Target, a shikimate kinase from Bacillaceae: MGKDSDKKSVVLIGFMGAGKTTAGELAAKKLNRSFIDIDQEIEKKFGMTATEIFKKHGEKAFRTYEKNIIELKTSGKGQVISLGGGAFINEETRKTCLANTVVIFLDISWEAWKNRFEQLVETRPVLQGRDLNEIKELYSERKLLYNNHHFHILTDNLSPEEVAEKIVDIYSNSTSD

Starting design, a 71-residue minibinder: SSEEEREKFKKELEKLKKEMEEKLKKGLPPPEVVEEFNALGKRKDLTPEQRHIYLEVKMEVIGIFIEAENQ

The site is a helical surface of the target, running from F46 and H57 past A61, Y65, N68 and I69 to E71 and L72. The binder lays its third helix along it. All structures and shifts in binding here are computed, not measured. Each step changes residues in that binder helix and is compared with the reference, the best design so far.

Step 1. Binder M59 rests against target Y65, N68 and I69, while binder E60 has no steady partner. Would the M59E, E60I variant bind better or worse than the reference?

Prediction: worse, with no reliable placement on the target. Burying a charge against a ring and an isoleucine is a likely penalty, though E60I may contribute.

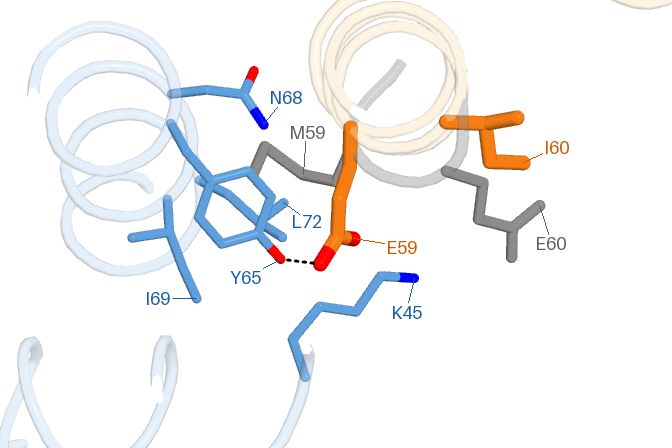
M59E and E60I near target K45, Y65, N68 and I69, with old side chains gray, new ones orange and target residues blue. Each close-up shows one of several predicted models, with close polar atoms joined by dashes; the discussion ignores those that don't recur across predictions.

Step 2. Binder L55 lies against target E71 and L72. Does the binder bind better with L55Y?

Prediction: no, worse. Its position becomes uncertain. Tyrosine's long, rigid ring may fit poorly where leucine meets leucine.

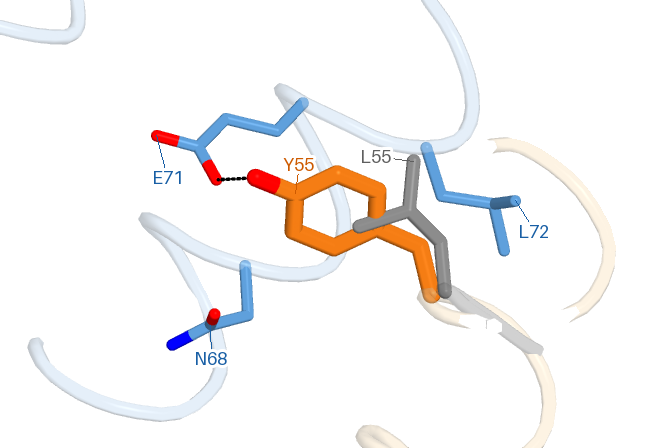
L55Y beside target N68, E71 and L72.

Step 3. Next to binder L55 and its contacts with target E71 and L72, binder K58 hydrogen-bonds to target N68. Does L55E with K58D cost us anything in binding?

Prediction: yes, binding is lost, and no clear arrangement emerges. Two new acids near target E71 could be repelled, and both old contacts are at risk.

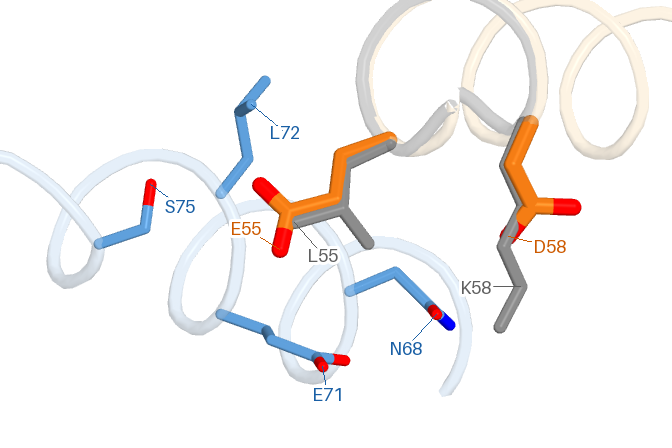
L55E and K58D, laid onto the earlier pose, with target N68, E71 and L72.

Step 4. Would K58Q alone, replacing the hydrogen-bond donor to target N68, bind better or worse than the reference?

Prediction: worse, without a dependable pose. Glutamine can also donate hydrogen bonds, so lysine's reach or positive charge probably matters.

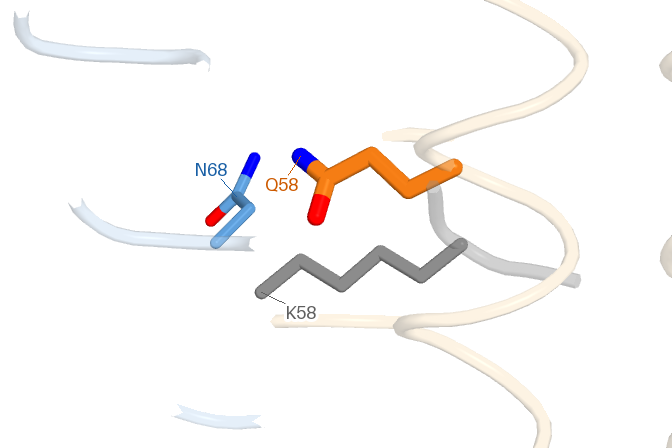
K58Q beside target N68.

Step 5. Binder G63 only grazes target Y65, while binder I66 nestles among target F46, H57, A61 and Y65. Does the binder bind better with G63R and I66K?

Prediction: no, worse. The docking is unresolved. Two positive charges seem ill suited to this largely aromatic patch, but their effects cannot be separated.

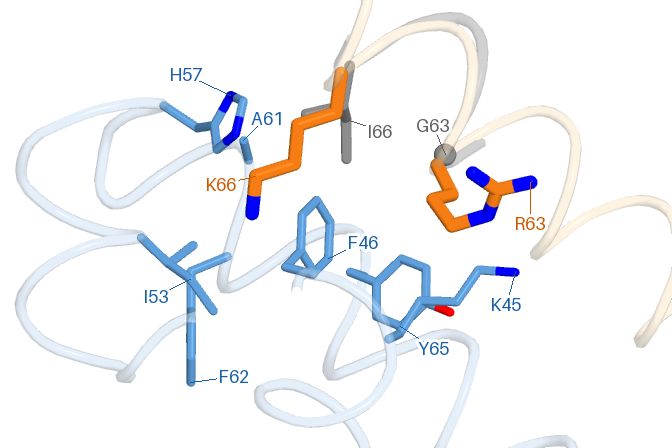
G63R and I66K, laid onto the earlier pose, with target K45, F46, H57 and Y65.

Step 6. Does I66A, at that same hollow among target F46, H57, A61 and Y65, cost us anything?

Prediction: yes, binding weakens, and the placement is doubtful. Alanine is nonpolar but presumably too small to fill the space.

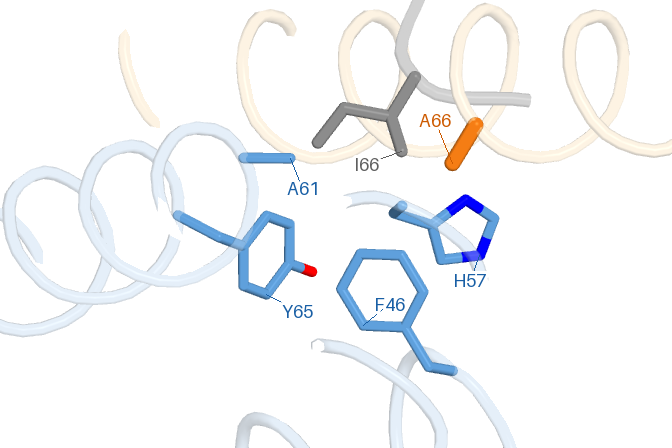
I66A among target F46, H57, A61 and Y65.

Step 7. Binder E67 just brushes target F46. Would the E67K variant bind better or worse than the reference?

Prediction: worse, with no settled pose. So faint a contact does not explain the result.

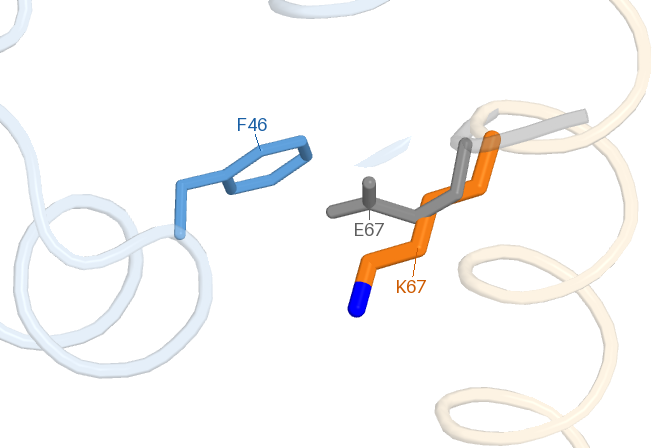
E67K beside target F46.

Step 8. Binder I62 leans on target Y65 and N68, and binder G63 skims Y65. Does the binder bind better with I62V and G63F?

Prediction: yes, far better, and this variant becomes the reference. V62 keeps target Y65 but lets go of N68, while F63 reaches target K45 and F46. A ring can cover both a phenylalanine and the carbon stem of a lysine, which glycine leaves bare. That is a plausible source of the gain, but neither change is tested alone.

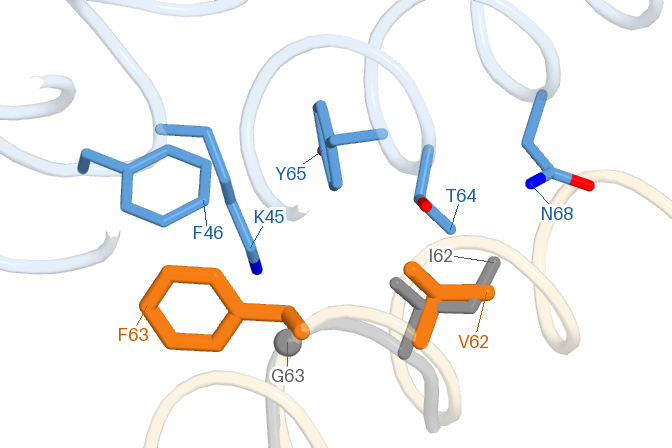
I62V and G63F with target K45, F46, Y65 and N68.

Step 9. Binder I66 still meets target F46, H57, A61 and Y65. Does I66N cost us anything?

Prediction: yes, a great deal of binding, and the pose is no longer trustworthy. Asparagine is close in size, but its amide probably gives up water without finding good partners.

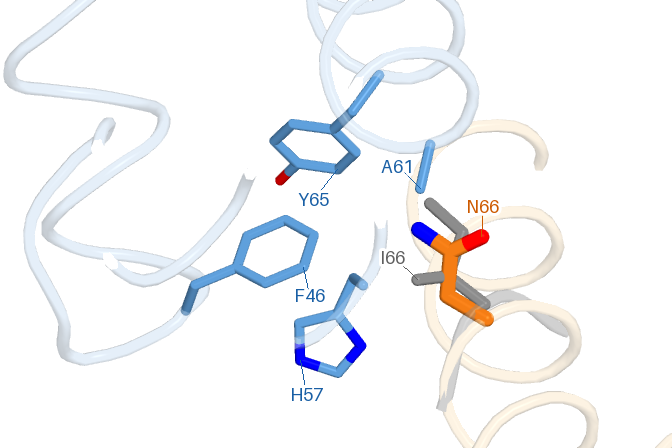
I66N among target F46, H57, A61 and Y65.

Step 10. Would I66V, facing the same target residues, bind better or worse than the reference?

Prediction: worse. V66 holds target F46, H57 and A61 but misses Y65. Isoleucine's extra carbon appears to complete the fit.

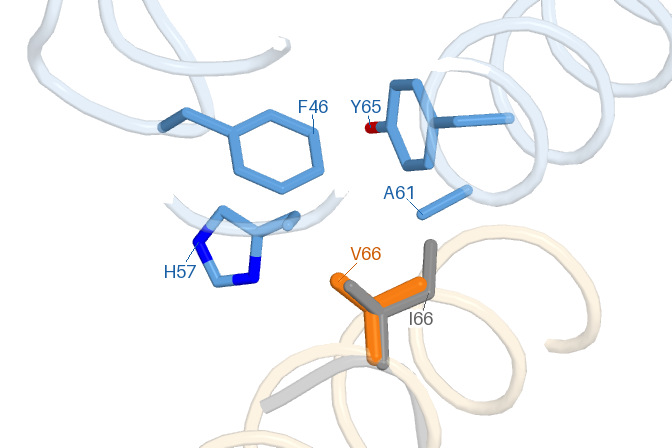
I66V among target F46, H57, A61 and Y65.

Step 11. Binder F63 covers target K45 and F46. Does the binder bind better with F63I?

Prediction: no, far worse. I63 touches both and adds target Y65, but binder I66 loses Y65 and binder E56 loses target L72. A branched side chain may seat the helix differently from a flat ring. Since only position 63 changes, phenylalanine itself seems important.

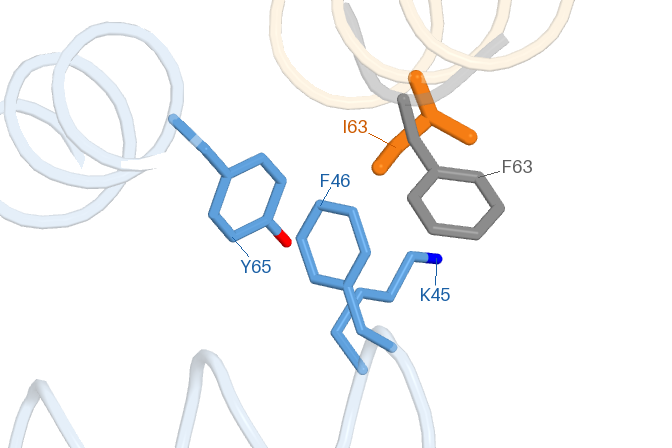
F63I with target K45, F46 and Y65.

Step 12. Binder R51 has no steady contact, and binder K58 hydrogen-bonds to target N68. Does R51H with K58E cost us anything?

Prediction: yes, binding drops sharply, with no convincing pose. As in steps 3 and 4, removing the lysine is a suspect, though R51H also takes away a positive charge.

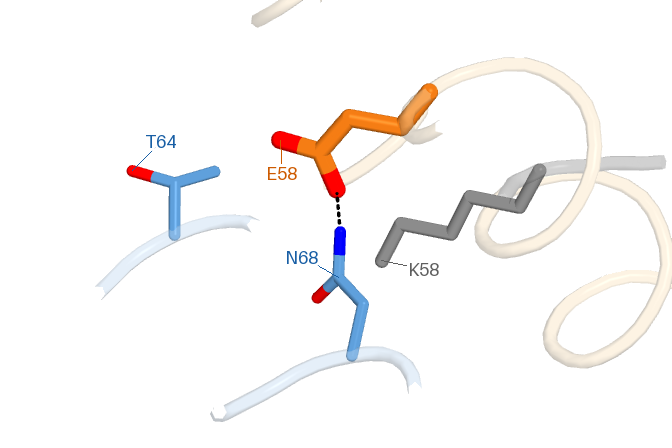
K58E beside target T64 and N68.

Step 13. In the current reference, binder E60 forms a salt bridge with target K45, and binder N70 touches and hydrogen-bonds to target H57. Would the E60W, N70L variant bind better or worse?

Prediction: worse. W60 finds no lasting partner, L70 lies against target K56 and H57, and binder M59 gains target L72. The added nonpolar contact apparently fails to repay the lost salt bridge and hydrogen bond.

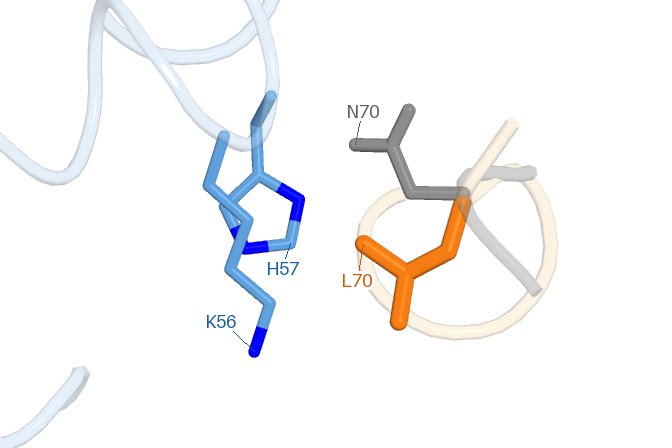
N70L beside target K56 and H57.

Step 14. Binder H52 sits against target L72. Does the binder bind better with H52W?

Prediction: no, worse. W52 still meets L72, so the contacts offer no clear reason. The larger ring may add bulk with nothing more to cover.

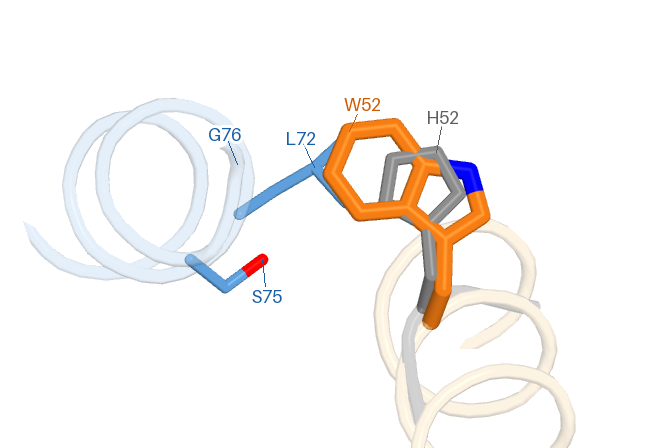
H52W near target L72, S75 and G76.

Step 15. Binder M59 still rests on target Y65, N68 and I69. Does M59L cost us anything?

Prediction: no, it gains binding, and the change joins I62V and G63F in the reference. L59 has the same partners. Leucine perhaps fills this nonpolar spot with less flexibility to give up than methionine.

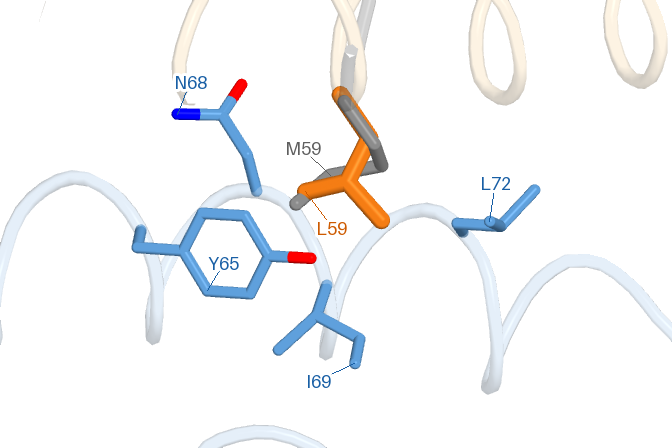
M59L with target Y65, N68, I69 and L72.

Step 16. Binder F63 now touches target K45, F46 and Y65, and binder I66 keeps F46, H57, A61 and Y65. Would the F63Q, I66Y variant bind better or worse than the reference?

Prediction: far worse, with the placement left in doubt. Glutamine removes the ring at 63 and tyrosine may overfill the hollow at 66. Either could be responsible.

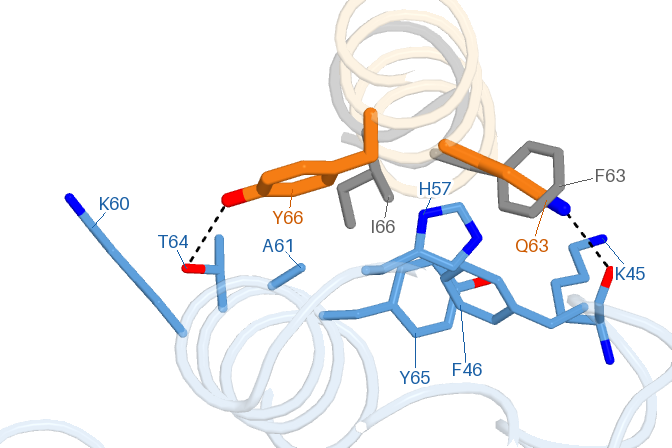
F63Q and I66Y with target K45, F46, H57, A61 and Y65.

Step 17. Binder I66 has those same partners. Does the binder bind better with I66N now that L59 is present?

Prediction: no, worse, though by less than in step 9. N66 retains only target A61, again suggesting that a polar amide suits the surrounding rings poorly.

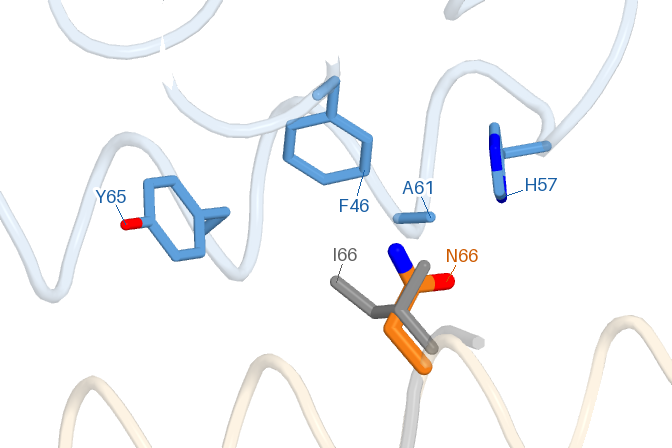
I66N on the L59 design, with target F46, H57, A61 and Y65.

The best design is the one from step 15, carrying M59L, I62V and G63F. It is predicted to bind far better than the start, with a confidently modelled interface.

Final design: SSEEEREKFKKELEKLKKEMEEKLKKGLPPPEVVEEFNALGKRKDLTPEQRHIYLEVKLEVVFIFIEAENQ

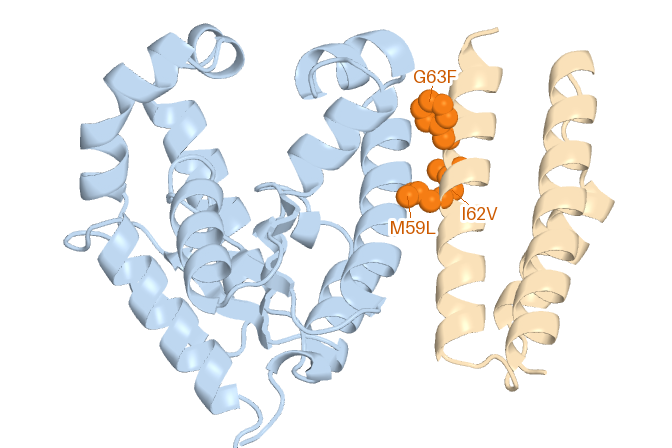
The final complex, target pale blue and binder pale orange, with side chains that differ from the start as orange spheres.

The predictions favor a closely fitted nonpolar stripe along the binder's third helix. At its heart are phenylalanine at 63, over target K45, F46 and Y65, and isoleucine at 66, among target F46, H57, A61 and Y65. Leucine at 59 meets target Y65, N68 and I69, with valine at 62 alongside, although valine's own contribution is unknown. Binder L55, H52 and E56 continue the contact onto target L72.

At the edges, the predictions favor keeping polar residues. In the final model, binder R51 forms a salt bridge with target E71, and binder N70 touches target H57 and hydrogen-bonds to the backbone of target K56. Binder K58 and E67 also seem worth retaining, although neither holds a steady contact there. The things to avoid are charges or amides within the stripe, smaller side chains at 66, isoleucine in place of the ring at 63, and bulkier rings at 52 and 55.